# Greasy Helix, Charged Edge: Reshaping an Antibody Site

How does an antibody grip a surface that is greasy in one place and charged in the next? The target is a DUF4189 domain-containing protein from Pseudomonadota. Its site centers on a helix where small, oily residues (Ala98, Leu101, Ala102) sit close to charged Lys99 and Lys106. A strand, Leu84 to Asn86, lies alongside. A binder here has to cover the oily patches, satisfy polar groups and cope with positive charge.

Every structure and binding effect described here is computed from structural models; none is measured.

The binder is an antibody Fv with a heavy and a light chain, each numbered sequentially from its first residue. Each mutant is compared with the reference, the best design so far.

Target sequence: MTPNYNNTPPPMPQQPAGEWITRWGAIGGNAPKGILGVSTGMPTEQAAIQAALADCRSKGGGSGCKLDISYYNQCAVLVTGNKLYNTSSAATVEQAAAKSLAVCQKADVNCRVHYSACSLPEFVRP

Starting design, the first reference: VH: QVQLQQSGAELVRPGASVTLSCKASGYTFTSYNMHWVKQTPVHGLEWIGTILALYDYTAYNQKFKGKAILTAGKSSSTAYMELRSLTSEDSAVYYCTGGPIKWDYWGQGTLVTVSA VL: DVVMTQTPLSLPVSLGDQASISCRSSQSSLYSNGIDLLHWYLQKPGQSPNLLIYKVSNRASGVPDRFSGSGSGTDFTLKISRVEAEDLGVYFCSQAGVDTDTFGGGTKLEIK

In silico complex, binder last:
Amino acid sequence: MTPNYNNTPPPMPQQPAGEWITRWGAIGGNAPKGILGVSTGMPTEQAAIQAALADCRSKGGGSGCKLDISYYNQCAVLVTGNKLYNTSSAATVEQAAAKSLAVCQKADVNCRVHYSACSLPEFVRP
Amino acid sequence: QVQLQQSGAELVRPGASVTLSCKASGYTFTSYNMHWVKQTPVHGLEWIGTILALYDYTAYNQKFKGKAILTAGKSSSTAYMELRSLTSEDSAVYYCTGGPIKWDYWGQGTLVTVSA
Amino acid sequence: DVVMTQTPLSLPVSLGDQASISCRSSQSSLYSNGIDLLHWYLQKPGQSPNLLIYKVSNRASGVPDRFSGSGSGTDFTLKISRVEAEDLGVYFCSQAGVDTDTFGGGTKLEIK
Repeated sequence: MTPNYNNTPPPMPQQPAGEWITRWGAIGGNAPKGILGVSTGMPTEQAAIQAALADCRSKGGGSGCKLDISYYNQCAVLVTGNKLYNTSSAATVEQAAAKSLAVCQKADVNCRVHYSACSLPEFVRP
Repeated sequence: QVQLQQSGAELVRPGASVTLSCKASGYTFTSYNMHWVKQTPVHGLEWIGTILALYDYTAYNQKFKGKAILTAGKSSSTAYMELRSLTSEDSAVYYCTGGPIKWDYWGQGTLVTVSA
Repeated sequence: DVVMTQTPLSLPVSLGDQASISCRSSQSSLYSNGIDLLHWYLQKPGQSPNLLIYKVSNRASGVPDRFSGSGSGTDFTLKISRVEAEDLGVYFCSQAGVDTDTFGGGTKLEIK
């Protein structure tokens, strides 16, 4: 479970002219081949997913590329151990990492953050 | 090598609070999960919650939210569990368990007796 | 939410008998790649639980091969091929989940 403030904007500095735009990201891959595909800063969930899977395929993941997580206005991590991995999202990398590391340690050893990124709201002026 | 040393038995009255401790040695305490488990004859073993001290991360069994509060002293390599608003249902043996590899190491247990 | 049902609650045996303990989960594990995080512990009198079997079928270090675990999904079994006196005590299963970790109610292995 991650906090979700994208139904409400975060307490960011107020700017009179402009708006905060939702940004999406995704993590996917071909786990048997060890291939990671990612995307950030995308305008829609579908765009984020397609970009992450395309990234996975461009690295040789083929038809085995699958989505692991999509997220918006948040940060996400992929944590790996020796044999297993998991993903999560949260308001910050530190929060997502803490949750995913705790979960990894239930099942595996040598747990570490392999990938992290943020797709935070983007302020856009007309 | 790895050792989890728990604090001694507690005899407490209903309504009070108690804090149990679990001192870890033989590994880097802050980098690994520490779990707390309750044991009673009626319910057997129940997971209470988990702390990952380096990140100040806690996760709780919903049954124990509000009952148990997990904290840690990072420099002392000691996990703490506060039990609040004690009732006779809280009488149990409490274990800490953790270490660098899964659920391999358990403390010796702390008996808490809540006297009505 | 997750309930672990362990049967029998008490298992009286003679030394040398075969013993079998069942553990059923109300939900399967939710960890990635479908690995079942089902573990077995033995608690001898006056001691803390000790890990016997992890991830369904892997014996912990020092555990004799007369102990074996099997199963998948929601149904799991611990077998002891020839019970010895040192095997007496209470056996617990556990399942690790994303949100919760759950233990079975225990099975007391005792002499008839």

## Heavy Tyr57Phe

Does the heavy Tyr57Phe mutant enhance binding to the target? No, it is predicted to reduce binding, and the reference stays. Tyr57, in CDR-H2, lies against the target's Ala98, Lys99 and Ala102. The substitution removes only a hydroxyl, yet the model cannot place the mutant reliably. The known contacts are all packing, so they do not explain the loss.

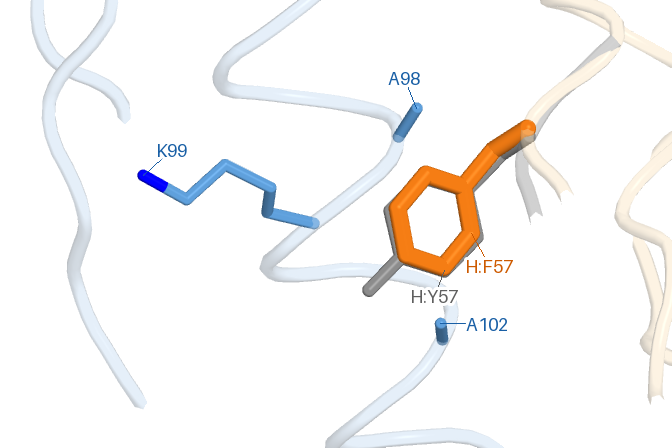
Heavy Tyr57Phe, with the old side chain in gray, the new one in orange and the target's Ala98, Lys99 and Ala102 in blue. Throughout, dashed lines are the polar contacts of just the one model drawn; the text counts only contacts that most of the models share.

## Heavy Asn33Phe, Tyr55Lys and Lys102His

Does the mutant with heavy Asn33Phe, Tyr55Lys and Lys102His retain less affinity for the target than the reference? Yes, it is predicted to retain less, so the reference stands. In CDR-H1, the Asn33 side chain hydrogen-bonds to the backbone of the target's Ala102. In CDR-H2, Tyr55 covers Ala98 and Leu101, while Lys102 in CDR-H3 only grazes Gln105. The mutant's own contacts cannot be modelled with confidence. Phenylalanine cannot replace the side-chain hydrogen bond, which may contribute, but three substitutions arrive together and the blame cannot be divided.

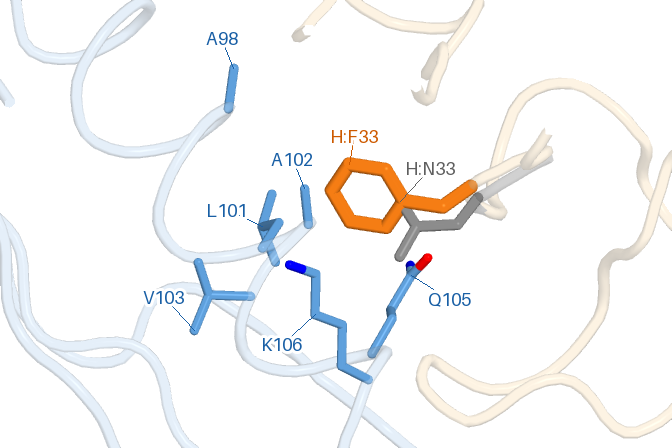
Heavy Asn33Phe laid onto the earlier design's pose, near the target's Ala98, Leu101, Ala102, Val103, Gln105 and Lys106.

## Light Ser32Ile

Is binding to the target diminished in the light Ser32Ile mutant? No; it is predicted to be enhanced, and this mutant becomes the reference. Ser32, in CDR-L1, hydrogen-bonds through its side chain to the backbone of the target's Tyr85. Isoleucine gives that up and nestles against Leu84, Val103 and Ala107 instead. Neighboring light Asn33 now makes a hydrogen bond to the Tyr85 backbone. A larger, oily side chain probably suits this oily pocket better than a small polar one.

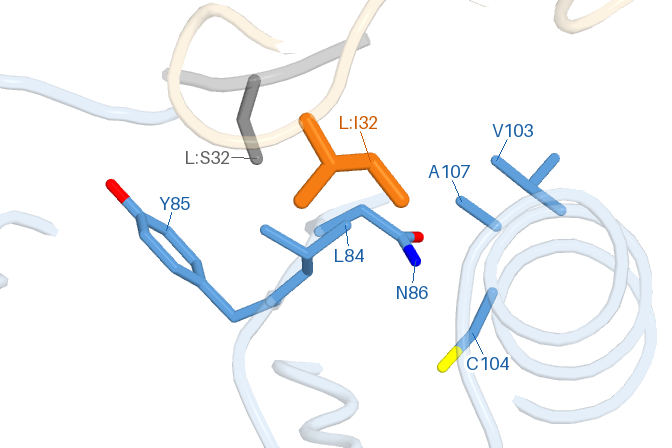
Light Ser32Ile beside the target's Leu84, Tyr85, Asn86, Val103, Cys104 and Ala107.

## Heavy Lys102Tyr

Is heavy Lys102Tyr likely to be harmful to binding? No, it is predicted to be beneficial, and it is carried forward. Lys102, in CDR-H3, has no lasting contact with the target. Tyrosine at this position rests against the target's Lys106 and Ala107. The likely reason is that an aromatic surface replaces a positive charge close to the target's own lysine.

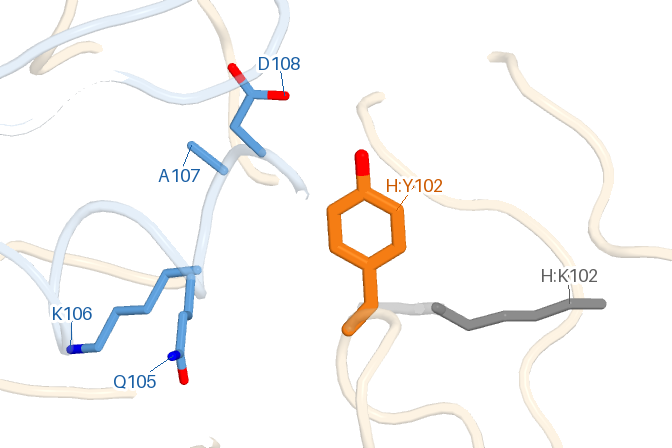
Heavy Lys102Tyr near the target's Gln105, Lys106, Ala107 and Asp108.

## Heavy Pro100Gln and Tyr102Ser, Light Leu37Met and Asp101Leu

Is the combination of heavy Pro100Gln and Tyr102Ser with light Leu37Met and Asp101Leu harmful or helpful? Harmful, apparently, and by a large predicted margin; the reference is kept. In the reference, heavy Tyr102 and light Leu37 (CDR-L1) both lie against the target's Lys106 and Ala107. Light Asp101, in CDR-L3, forms a salt bridge with Lys106, and heavy Pro100 makes only slight contact with Val109. No dependable arrangement emerges for the mutant. Losing an aromatic ring and a negative charge near Lys106 may hurt, but the four effects cannot be separated.

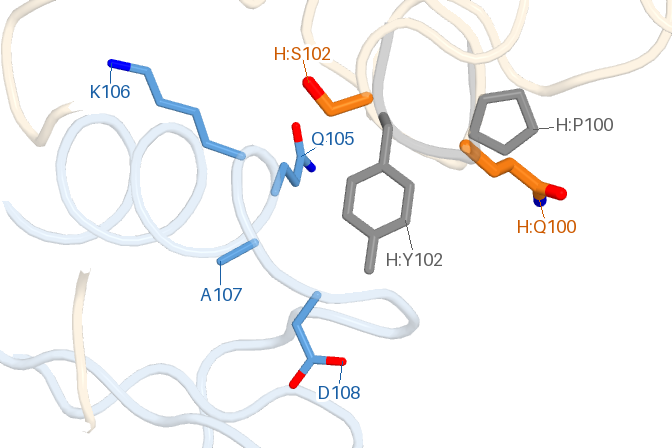
Heavy Tyr102Ser and Pro100Gln near the target's Gln105, Lys106, Ala107 and Asp108.

## Light Tyr31Phe

Does the light Tyr31Phe mutant enhance binding to the target? No, binding is predicted to be essentially unaltered, and the reference stays. Tyr31, in CDR-L1, touches the target's Val103 and hydrogen-bonds to its backbone. Phenylalanine keeps neither contact in a lasting way. Since the loss costs so little, the tyrosine's contacts are probably worth little overall.

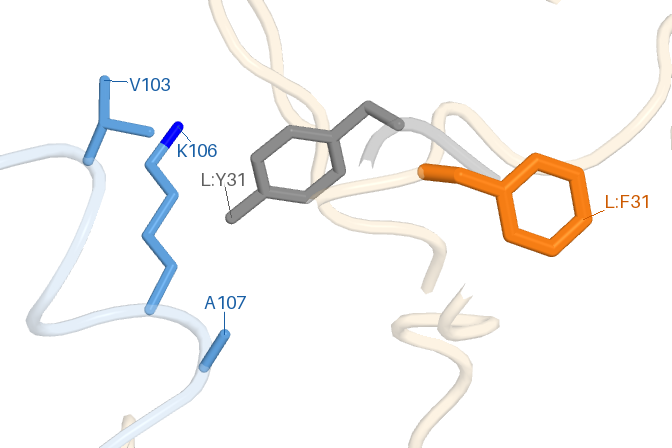
Light Tyr31Phe near the target's Val103, Lys106 and Ala107.

## Light Tyr31Glu

Does the light Tyr31Glu mutant retain less affinity for the target than the reference? No, it is predicted to retain about the same, so nothing is carried forward. Glutamate also loses the contacts with Val103 and, despite its negative charge, settles into none with nearby Lys106. Elsewhere, the heavy Asn33 side chain gains a hydrogen bond to Gln105, which may offset part of the loss.

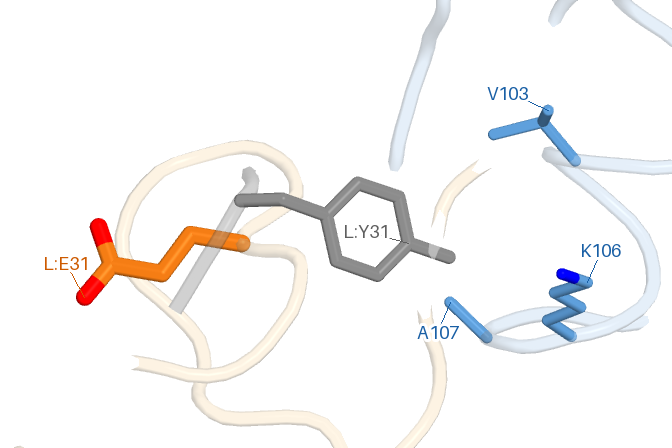
Light Tyr31Glu near the target's Val103, Lys106 and Ala107.

## Heavy Tyr57Phe, on the Current Reference

Is binding to the target diminished when heavy Tyr57Phe is made on the current reference? Yes, it is predicted to be diminished, this time by a large margin, and the reference stays. Tyr57 still covers Ala98, Lys99 and Ala102, and again the mutant's placement is unreliable. The missing hydroxyl is the only chemical difference, but no listed contact shows what it does.

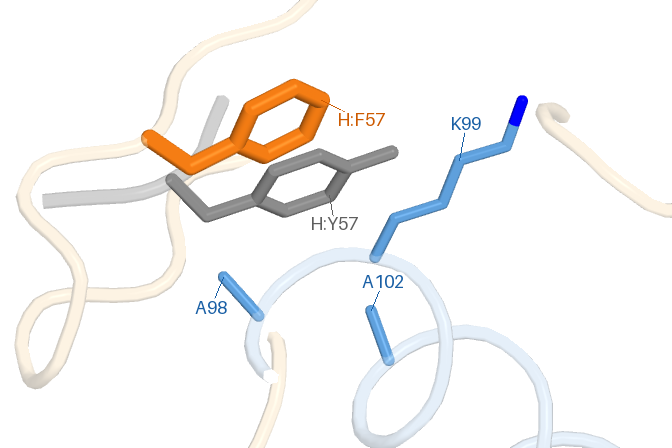
Heavy Tyr57Phe laid onto the earlier design's pose, near the target's Ala98, Lys99 and Ala102.

## Heavy Asn33Thr and Tyr57Phe, Light Asn33Gln

Is the combination of heavy Asn33Thr and Tyr57Phe with light Asn33Gln likely to be harmful to binding? No, it is predicted to be roughly neutral, and the reference remains. Heavy Thr33 loses the side-chain hydrogen bond to the Ala102 backbone but gains one to Gln105. Phe57 keeps Ala98 and Lys99 but leaves Ala102. Light Gln33 reaches Leu84 and Tyr85, where asparagine made only slight contact with Tyr85. Because Tyr57Phe alone looks costly, the other two substitutions may be compensating for it.

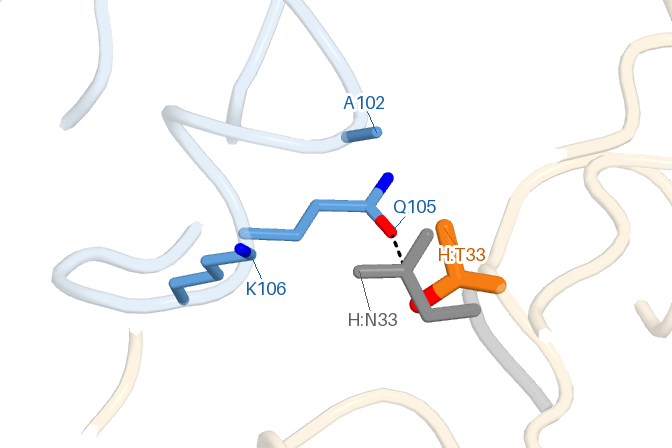
Heavy Asn33Thr near the target's Ala102, Gln105 and Lys106.

## Heavy Asn33Thr, Light Tyr31Phe, Asn33Gln and Asp36Ser

Is the combination of heavy Asn33Thr with light Tyr31Phe, Asn33Gln and Asp36Ser harmful or helpful? Helpful, apparently, with a large predicted gain, and the mutant becomes the reference. Light Gln33 now touches Leu84 and Tyr85, and its side chain hydrogen-bonds to the Tyr85 backbone. Light Phe31 spreads over Val103, Lys106 and Ala107. Heavy Thr33 keeps its contact with Ala102 and its backbone hydrogen bond to Gln105, while heavy Leu52 loses its contacts with Leu101 and Ala102. Light residue 36 touches nothing before or after. Glutamine's extra length may help it reach the strand, but the gain belongs to the group.

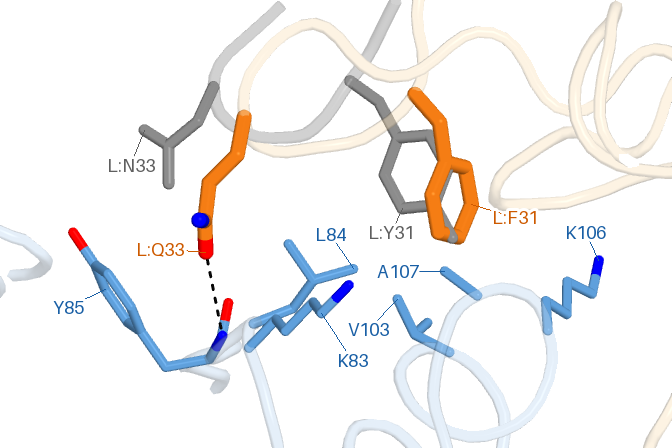
Light Tyr31Phe and Asn33Gln near the target's Lys83, Leu84, Tyr85, Val103, Lys106 and Ala107.

## Heavy Trp103Thr and Asp104Ala, Light Ala96Thr

Does the mutant with heavy Trp103Thr and Asp104Ala plus light Ala96Thr enhance binding to the target? Yes, it is predicted to enhance binding, and it is carried forward. The two CDR-H3 positions have no lasting target contact in either design. In CDR-L3, Thr96 settles against Lys106, which alanine scarcely met, while light Asp101 loses its salt bridge to that lysine. Threonine's larger side chain may help, but the contacts do not settle which substitution matters.

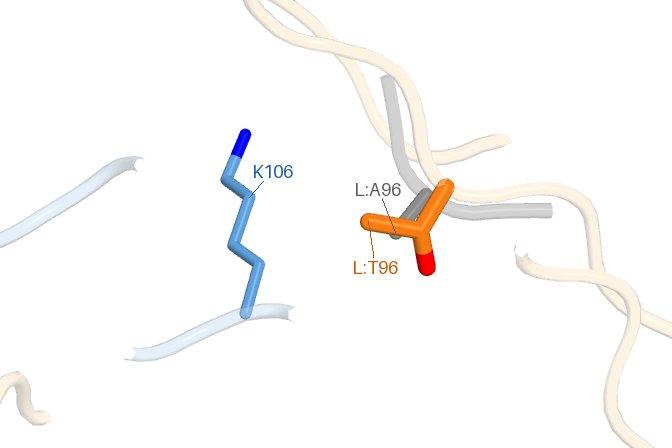
Light Ala96Thr near the target's Lys106.

## Heavy Tyr102Trp, Light Phe31Asp, Gln33Phe and Val98Gln

Does the mutant with heavy Tyr102Trp and light Phe31Asp, Gln33Phe and Val98Gln retain less affinity for the target than the reference? Yes, it is predicted to retain far less, and the reference stays. Heavy Tyr102 lies against Lys106, light Phe31 covers Val103, Lys106 and Ala107, and light Val98 offers a backbone hydrogen bond to Lys106. None of the replacements can be placed with confidence. Phenylalanine at light 33 cannot make glutamine's side-chain hydrogen bond to Tyr85, a plausible part of a loss shared by four substitutions.

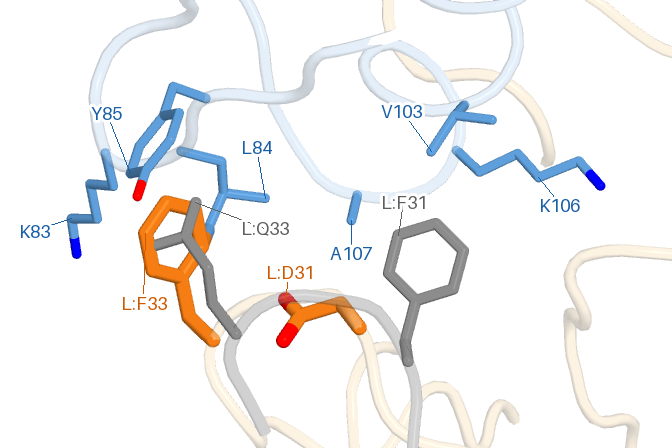
Light Gln33Phe and Phe31Asp near the target's Lys83, Leu84, Tyr85, Val103, Lys106 and Ala107.

## Heavy Tyr32Phe

Is binding to the target diminished in the heavy Tyr32Phe mutant? No, it is predicted to be undiminished, though not improved, so the reference is unchanged. Residue 32, in CDR-H1, makes only marginal contact with Gln105 before and after. A hydroxyl lost at such a lightly used position probably matters little.

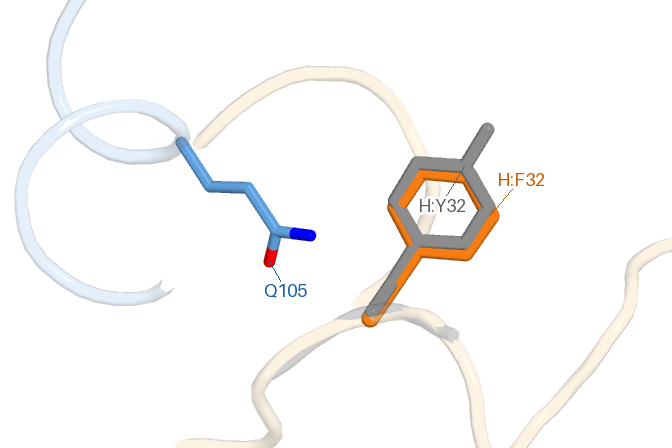
Heavy Tyr32Phe near the target's Gln105.

## Heavy Thr33Val

Is heavy Thr33Val likely to be harmful to binding? Yes, it is predicted to be strongly harmful, and the reference stays. Yet valine still touches Ala102, adds contact with Gln105 and keeps the backbone hydrogen bond to Gln105. The contacts therefore do not explain the drop. Valine and threonine are similar in size, so the lost polarity is the natural suspect.

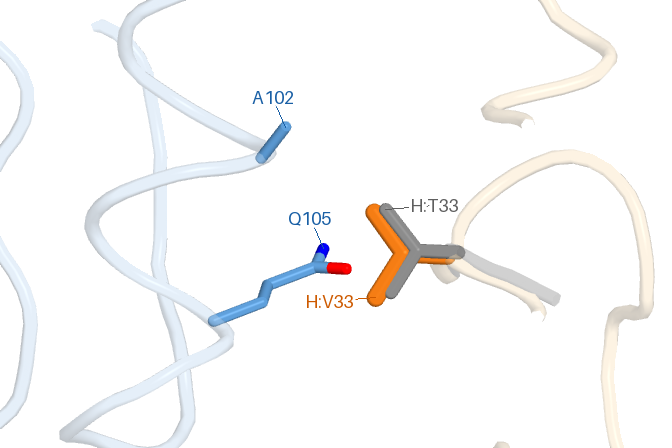
Heavy Thr33Val near the target's Ala102 and Gln105.

## The Design That Emerges

The overall best is the mutant that brings in heavy Trp103Thr and Asp104Ala with light Ala96Thr, on top of the earlier gains. It is predicted to bind far better than the starting design.

Final design: VH: QVQLQQSGAELVRPGASVTLSCKASGYTFTSYTMHWVKQTPVHGLEWIGTILALYDYTAYNQKFKGKAILTAGKSSSTAYMELRSLTSEDSAVYYCTGGPIYTAYWGQGTLVTVSA VL: DVVMTQTPLSLPVSLGDQASISCRSSQSSLFIQGISLLHWYLQKPGQSPNLLIYKVSNRASGVPDRFSGSGSGTDFTLKISRVEAEDLGVYFCSQTGVDTDTFGGGTKLEIK

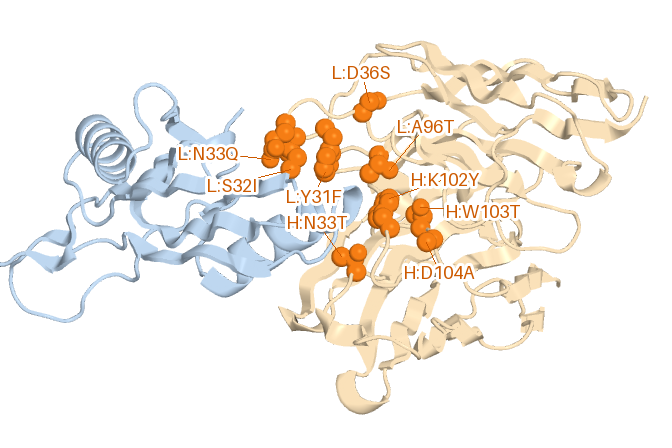
The whole final complex, with the target in pale blue, the binder in pale orange and the side chains that differ from the start as orange spheres.

## What This Target Wants from a Binder

On the helix, the predictions favor tyrosine at heavy 57: phenylalanine alone looks worse twice, and breaks even only in company. Heavy 33 appears to want a small, polar side chain. Threonine sits in the best design, valine alone is costly, and phenylalanine appears only in a losing group.

Around Lys106, tyrosine at heavy 102 is favored over lysine. Histidine, serine and tryptophan have been tried there only within losing groups, so the case against each is weaker. Threonine at light 96 arrives in a winning group, and its own share is unknown.

Along the strand, light 32 favors oily isoleucine over serine. Light 33 seems to suit glutamine, which is long and polar, though it has never been tested alone. Light 31 is more forgiving: tyrosine, phenylalanine and glutamate come out level on one reference, and phenylalanine later joins a winning group.

The predictions advise against giving up polarity at heavy 33 or the hydroxyl at heavy 57. They also urge caution in changing several contact residues at once, since a loss then teaches little about any one of them.